The target was a TonB C-terminal domain-containing protein from Hymenobacter, or possibly a single domain of it. The site on it combined several strands, a helical stretch and loops rich in charged side chains.

Target sequence: MKHFLLLCLLCCSLIAPAQKLRKTDTASGMMEKGTKVGVWEYYAYTRDGSQVITQKYDHSARKLLFFRPFDDVTYPVRTPPGAWARARVTHPVFFIGGDSELAVYMSKLNYPAAAQSQNVQGRVMVTITVDTLGHASNQQVLLGIGSGCDEEALRVARNLPDEWIPARIGSRAVESKIDLPFTFRLQGR

The starting design was a minibinder of 67 residues: MTIEERLKEQLKDLVEEEELEKLIEEIKEDLIAGKVPDIVAKAKEGRVKVIIHPKGGLYYFHIAKLN

Here is the predicted structure of the unmutated complex.
Amino acid sequence: MKHFLLLCLLCCSLIAPAQKLRKTDTASGMMEKGTKVGVWEYYAYTRDGSQVITQKYDHSARKLLFFRPFDDVTYPVRTPPGAWARARVTHPVFFIGGDSELAVYMSKLNYPAAAQSQNVQGRVMVTITVDTLGHASNQQVLLGIGSGCDEEALRVARNLPDEWIPARIGSRAVESKIDLPFTFRLQGR
Amino acid sequence: MTIEERLKEQLKDLVEEEELEKLIEEIKEDLIAGKVPDIVAKAKEGRVKVIIHPKGGLYYFHIAKLN
């Protein structure tokens, strides 16, 4: 009777889009079944704590809509099969979500027991290659500090989500090398 | 929302209220003094590490759980 038709209408109503707003200190946008959809904003902070947008990315269209200009946009690039050369790009390499999202993953260092016992701390520099399709490879320690820290920085670098936007010169995507700093700092007393 | 308020929201489930107020005040003092906060604090379970990473005149903060 009426409840049978009402149940059918309720089932249709319950199939409505399940988009949820996600807002964090590093990003905000819509989620649908665990996936980012639509336009997302990504954040960093000024010295006095004010929030600024560093990137807007449309996750449904897979399109970078806005990025905050950098002063240093010169680094090793190539158009395969060409040679590596330092060049000024018109569009730098980005991690999707910018440096705010990248920093979340890079902070997940496990401090090696050997480094703790030997009071080893400092910065490990890892270079990576980002190809013209945005895939990272050739992660290598450029400058290390030893005691297991170099291997840990490589582990984190190799486990970063493969969410890169390649650099461009004009409309052409280029392969690039970028440096990722991993900081090991002893806090425990 | 200020960086202080965002940090409080991120940390309130991880850090007891008394320790959280101390941690946030220390971060605020470091930022005002032009320092880069890199602080390990006592958490409800283990410890937390709070880093505010500078790049390009901006600060990118992150929180990591420690044992």

Every effect on binding described here, like every structure, was predicted by computation rather than measured.

At the start, binder residues 58 to 62, in the third strand, lay across the site, reaching from the target's strand residues Ala44, Tyr45 and Thr46 to its helical residues Asp99, Ser100 and Ala103. The binder's first helix touched target Asp25 and Tyr45, and its first strand met target Arg185 and Gln187. Each design made one change to the best sequence so far, the incumbent, and was compared with it.

The first design changed alanine 33 to valine in the binder's second helix, where the alanine had no lasting contact with the target. The change was predicted to be harmless but brought no gain, so the start remained the incumbent. Valine made no lasting contact either, and although binder Ile3 now rested against target Arg47, that made no evident difference.

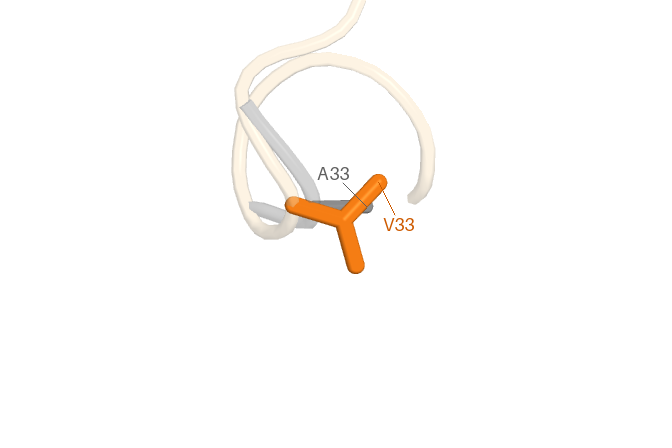
Alanine 33 to valine, with the old binder laid onto the new pose, the old side chain gray and the new one orange; target residues, blue in close-ups, are too distant to appear here. Each close-up shows one of several predicted models, with close polar atoms joined by dashes; some don't hold up in repeat predictions, and the text doesn't count them.

Next came leucine 58 to tyrosine, in the third strand. The leucine had nestled among target Ala44, Thr46, Val52 and Arg68. Computed binding went down, and the leucine stayed. Tyrosine kept the other partners but lost Ala44, suggesting that a long, flat ring fitted this spot less well than a compact, branched side chain.

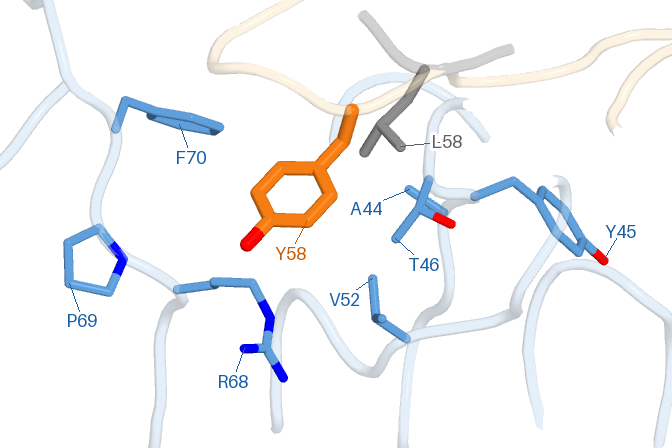
Leucine 58 to tyrosine, among target residues including Ala44, Thr46, Val52 and Arg68.

One position along, a design changed tyrosine 59 to valine. The tyrosine had formed a backbone-to-backbone hydrogen bond with target Tyr45 while lying against Tyr45, Thr46 and Arg47. This design scored below the incumbent and was dropped. Its placement on the target was too uncertain for new contacts to be read, so it is only a guess that valine was too small to replace the ring's broad surface.

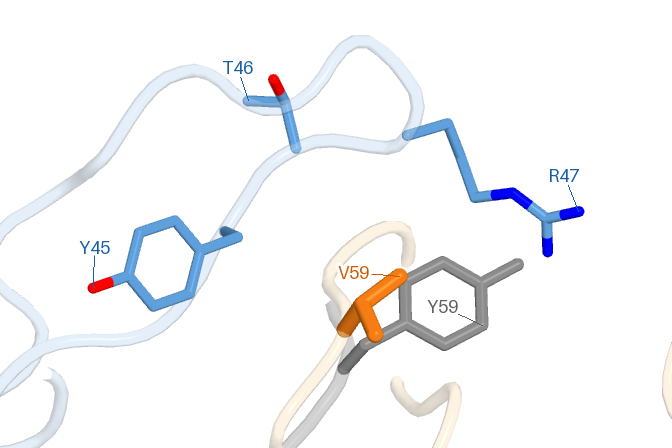
Tyrosine 59 to valine, beside target Tyr45, Thr46 and Arg47.

Back in the second helix, isoleucine 32 was changed to aspartate. The isoleucine had made no consistent contact with the target. The change was predicted to be helpful, and this design became the incumbent. Asp32 formed a salt bridge with target Arg47, while binder Leu31 settled against the same arginine and Ile3 against both it and target Thr46. An acid within reach of that positive side chain probably helped draw the neighboring binder surface into place.

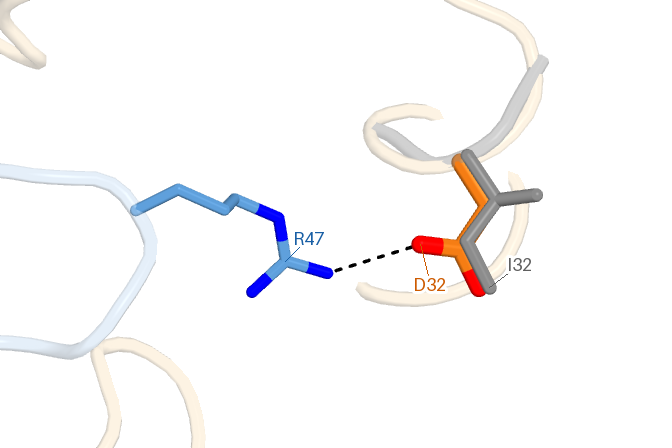
Isoleucine 32 to aspartate, near target Arg47, with the old binder laid onto the new pose.

With Asp32 carried forward, the next design changed valine 40 to glutamine in the first strand. The valine's backbone had been hydrogen-bonded to target Gln187. Computed binding held about level, and the incumbent stood. Glutamine had no persistent contact with the target, which suggests that the lost bond had contributed little.

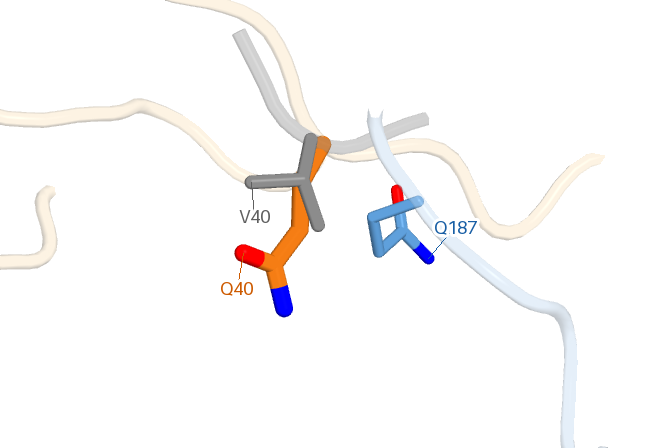
Valine 40 to glutamine, near target Gln187.

Another design changed phenylalanine 61 to tyrosine, adding a hydroxyl to a third-strand ring that lay against target Asp25, Thr26 and Tyr45. Computed binding went up sharply, and Tyr61 joined Asp32 in the incumbent. The tyrosine still touched Asp25 and Tyr45, but now also hydrogen-bonded to Asp25 and, through its backbone, to target Ser100. Binder Gln10 gained a hydrogen bond to Asp25 too. Binder Ile3 traded its contact with target Thr46 for one with Tyr45 and a backbone bond with Arg47, while binder Val36 lost a backbone bond to target Arg185. Tyrosine likely suited a spot with both an aromatic and an acidic neighbor, though the wider adjustments may have shared in the gain.

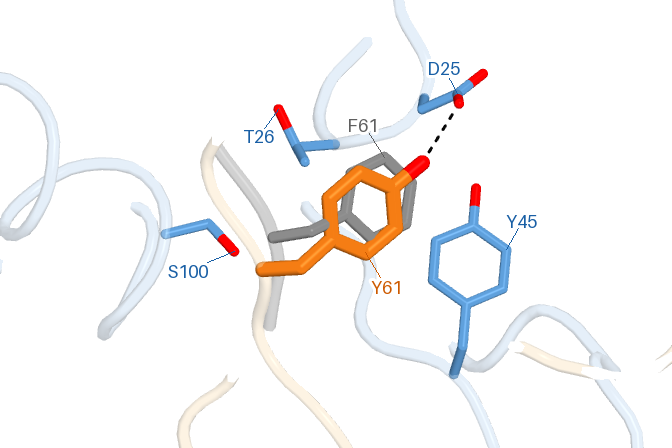
Phenylalanine 61 to tyrosine, with target Asp25, Thr26, Tyr45 and Ser100.

Next door, histidine 62 was changed to phenylalanine. The histidine had rested on Ala103 and Val104 in the target's helix. The change was predicted to be severely damaging and was discarded. Phenylalanine kept both contacts and reached target Ser107, but the backbone bond from binder Tyr61 to target Ser100 disappeared. Despite the nonpolar neighbors, histidine's smaller, polar ring apparently sat better against this helix.

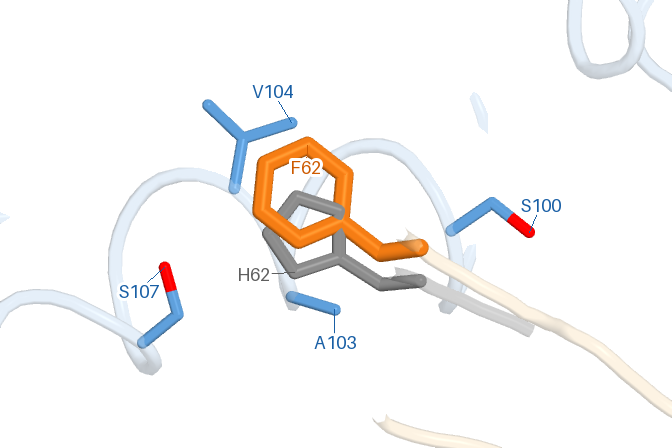
Histidine 62 to phenylalanine, facing target Ser100, Ala103, Val104 and Ser107.

The following design changed leucine 31 to glutamate, in the second helix, where the leucine had leaned on target Arg47. It scored far below the incumbent. Glu31 did form a salt bridge with Arg47, but binder Asp32 lost its own, and a new backbone bond between binder Met1 and target Gly49 did not make up the difference. The adjacent acids probably competed for one arginine, so the binder gave up nonpolar packing merely to move a salt bridge.

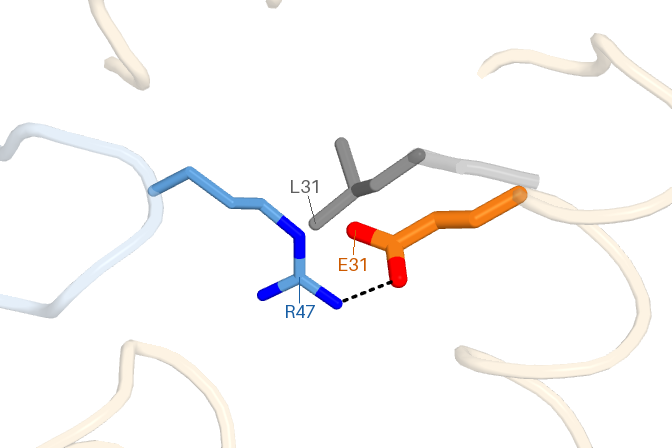
Leucine 31 to glutamate, beside target Arg47.

Histidine 62 to tryptophan put a larger, double ring where the histidine had met target Ala103 and Val104. This was predicted to be harmful, and the incumbent was kept. Tryptophan touched target Val104 and Ser107 but no longer Ala103, and binder Tyr61 again lost its backbone bond to Ser100. Tryptophan can donate a hydrogen bond as histidine can, but its bulk seemed to prevent the same fit.

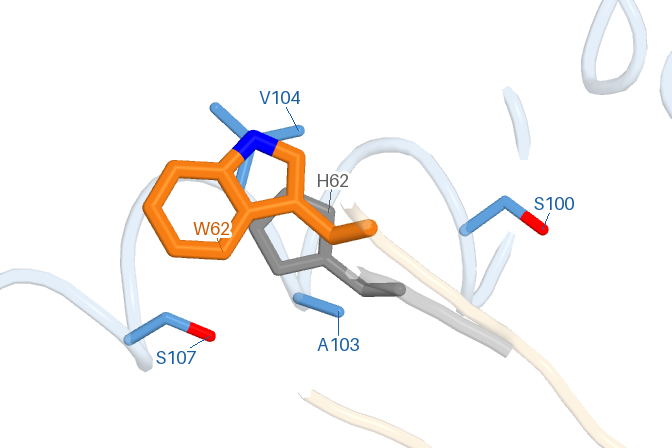
Histidine 62 to tryptophan, with target Ser100, Ala103, Val104 and Ser107.

Histidine 62 to asparagine replaced the same ring, on target Ala103 and Val104, with a small polar amide. Computed binding went down, so histidine stayed. Asparagine touched both of those residues, yet the bond from binder Tyr61 to target Ser100 was absent here too. Polarity alone was apparently not enough without the shape of the ring.

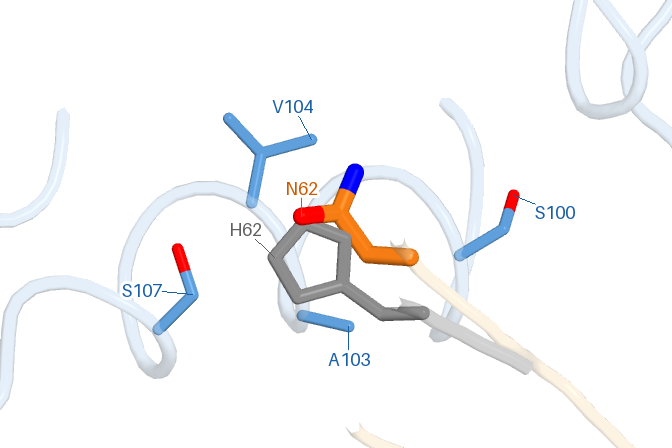
Histidine 62 to asparagine, near target Ser100, Ala103, Val104 and Ser107.

In the first helix, a design changed isoleucine 3 to phenylalanine. The isoleucine had lain against target Tyr45 and Arg47, sharing a backbone hydrogen bond with the latter. The change was predicted to be advantageous, giving a new incumbent with Phe3, Asp32 and Tyr61. Phenylalanine preserved all of those interactions. Elsewhere, binder Glu4 came against target Arg47 and binder Ile51 against target Ala103, while Tyr61 ceased to pack against Asp25. With its partners unchanged, the ring may simply have covered them better, since aromatic faces pair well with both tyrosine and arginine.

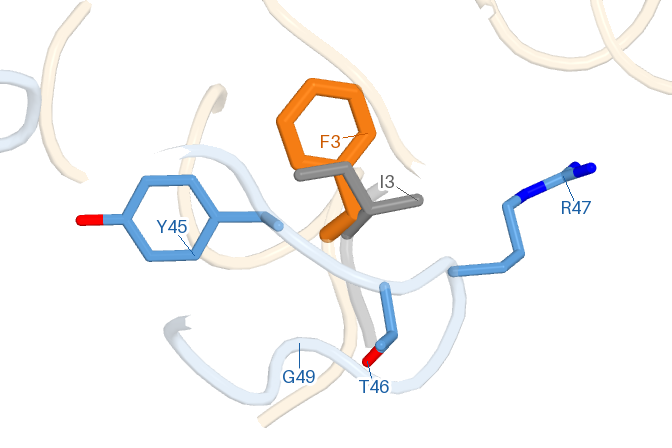
Isoleucine 3 to phenylalanine, with target Tyr45, Thr46, Arg47 and Gly49.

On this background, histidine 62, still touching target Ala103 and Val104, was changed to valine. The design scored below the incumbent and was set aside. Valine kept those contacts and added target Ser107, which binder Lys49 lost. Farther off, binder Glu26 lost a salt bridge with target Arg185, binder Lys35 brought its like charge up against that arginine, and binder Val36 replaced Asp38 on target Thr183. Tyr61 did not lose its backbone bond this time, so that loss could not explain every result at position 62. A preference for histidine's combined shape and polarity fitted the variants better.

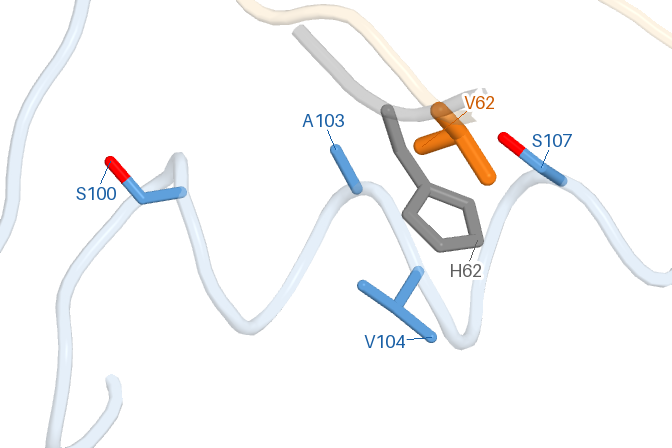
Histidine 62 to valine, facing target Ser100, Ala103, Val104 and Ser107.

The next change was arginine 47 to lysine in the binder's own second strand. This arginine, which only shares a number with the target's Arg47, had no regular contact across the interface. The swap was predicted to be tolerated, with no advantage to carry forward. Lysine also stayed clear of the target and kept the positive charge, which probably explains the tie. Binder Val40 gained a backbone bond to target Gln187, and Ile51 a contact with target Met106, without apparent benefit.

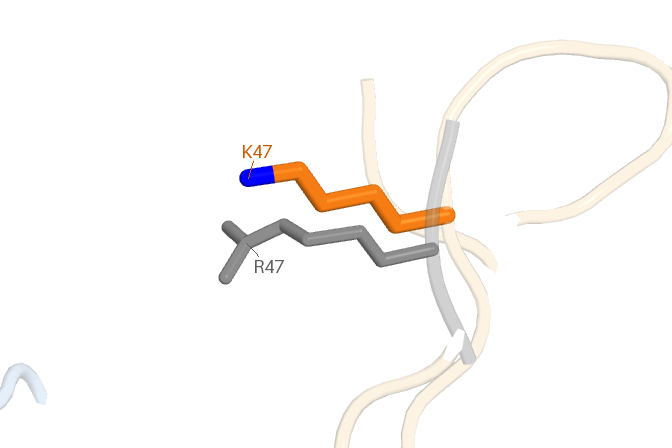
Binder arginine 47 to lysine, with no target residue close enough to be drawn.

Arginine 6 to leucine altered a first-helix residue that had rested on target Tyr45 and hydrogen-bonded to the backbone of target Gly49. Computed binding hardly moved, and the arginine was retained. Leucine kept the Tyr45 contact without the hydrogen bond. Binder Ile51 and His53 slipped away from target Ala103 and Asp99, while Val40 gained its backbone bond to Gln187. Covering Tyr45, which either side chain could do, may have been this position's main job.

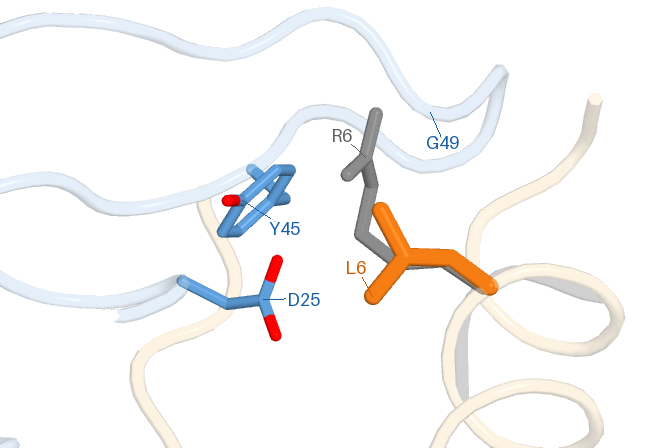
Arginine 6 to leucine, with target Asp25, Tyr45 and Gly49.

A further design changed valine 40 to isoleucine. In this incumbent, the valine only grazed target Gln187. The design scored about level and was not adopted. Isoleucine lay against Gln187 and bonded to it through its backbone, while binder Asp38 lost touch with target Thr183. As with glutamine at this position, contact with Gln187 seemed to count for little.

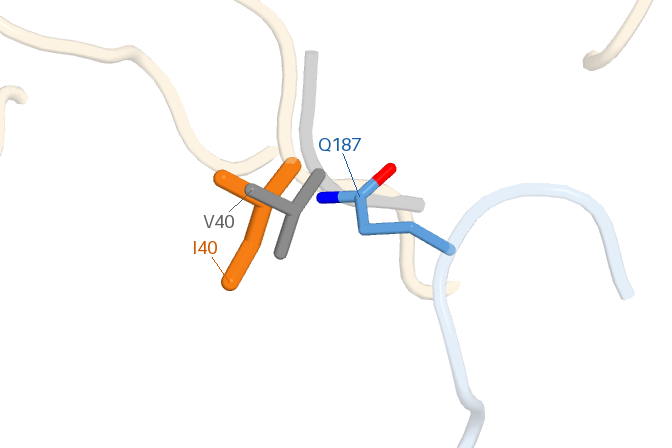
Valine 40 to isoleucine, beside target Gln187.

Farther along the third strand, alanine 64 was changed to leucine. The alanine had only brushed target Ser107. Computed binding went down steeply, and the alanine stayed. Leucine made just glancing contact with target Val104 and Ser107, but other residues shifted. Binder Tyr61 moved from target Thr26 to Asp25, binder His62 picked up Thr26 and a hydrogen bond to the backbone of Ser100, and binder Ile51 and Asp38 lost target Ala103 and Thr183. The larger side chain may have unsettled the strand's seating without finding a pocket of its own.

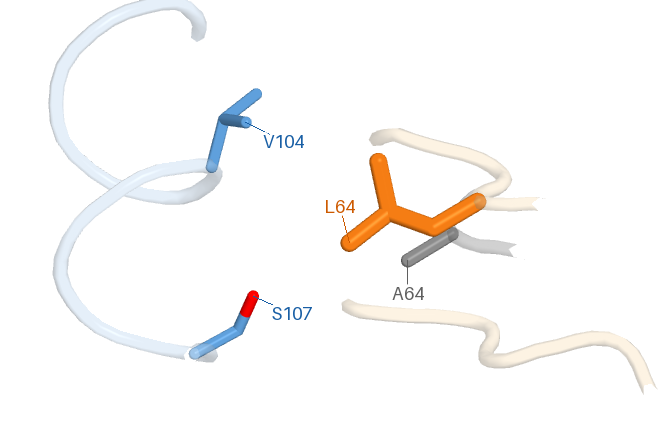
Alanine 64 to leucine, near target Val104 and Ser107.

In the second strand, histidine 53 to leucine replaced a ring that had lain against target Asp99. The change was predicted to be harmless, though no better than the incumbent, which stood. Leucine touched both Asp99 and target Ala103, and binder Val40 gained its backbone bond to Gln187. This position apparently had no special need for histidine's chemistry.

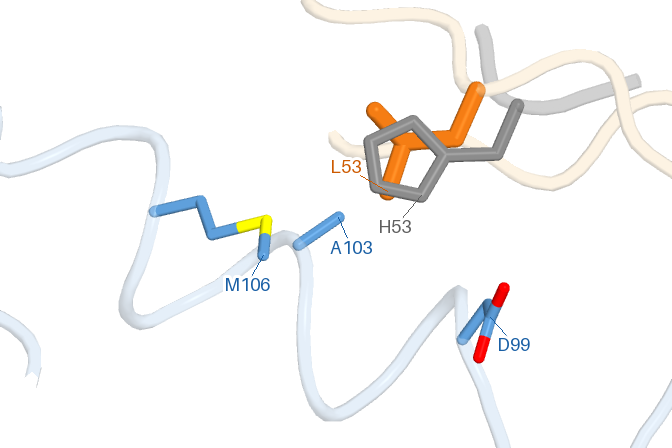
Histidine 53 to leucine, with target Asp99, Ala103 and Met106.

Isoleucine 39 to tryptophan enlarged a first-strand residue that had scarcely reached target Arg185. Computed binding stayed about the same, and the incumbent remained. Tryptophan spread over target Arg185 and Gln187, and binder Val40 bonded to Gln187. However, binder Glu26 lost its salt bridge with Arg185, the positive Lys35 drew near that arginine, and binder Asp38 and Ile51 lost target Thr183 and Ala103. The gains and losses plausibly cancelled.

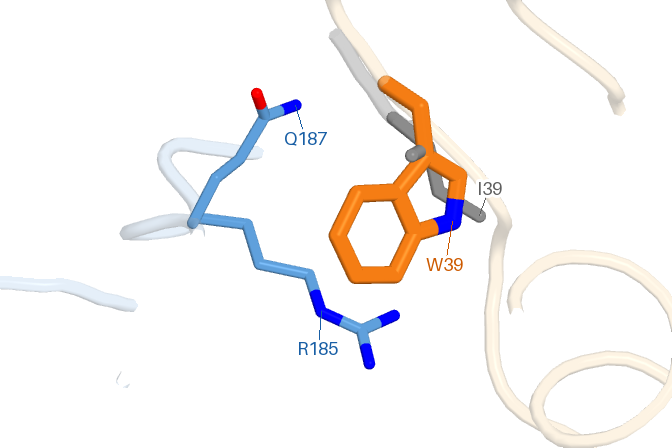
Isoleucine 39 to tryptophan, beside target Arg185 and Gln187.

The best design overall carried three changes: isoleucine 3 to phenylalanine, isoleucine 32 to aspartate and phenylalanine 61 to tyrosine. It scored far above the start in predicted binding, and its interface was modelled with confidence.

Final sequence: MTFEERLKEQLKDLVEEEELEKLIEEIKEDLDAGKVPDIVAKAKEGRVKVIIHPKGGLYYYHIAKLN

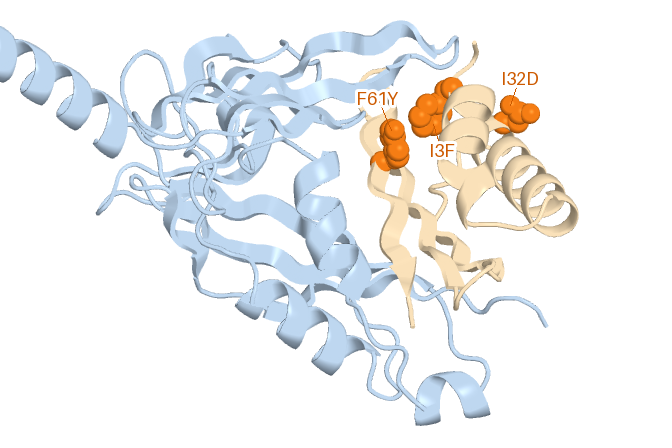
The whole final complex, with the target pale blue, the binder pale orange and the side chains that differ from the start as orange spheres.

Against this target, the predictions favored an interface built around the binder's third strand. They preferred a compact, nonpolar leucine at 58 and a tyrosine at 59, lying over target Thr46 and Arg47 with its backbone paired to Tyr45. Tyr60 spanned the target's strands and helix, though it was never varied. At 61, tyrosine was much preferred to phenylalanine; in the final model it touched target Thr26 and Tyr45 and kept its backbone bond to Ser100, although its hydrogen bond to Asp25 was no longer seen. At 62, histidine outscored every replacement tried. Around target Arg47, the predictions favored a mixture of an aromatic ring at binder position 3, a nonpolar leucine at 31 and an acid at 32.

They disfavored a second acid at 31, extra bulk at 58 or 64, and trading the ring at 59 for valine. The changes at binder positions 6, 33, 39, 40, 47 and 53 made little difference, even when they added contacts. Predicted binding rose when side chains matched the chemistry around target Asp25, Tyr45 and Arg47 while preserving the fit of the third strand.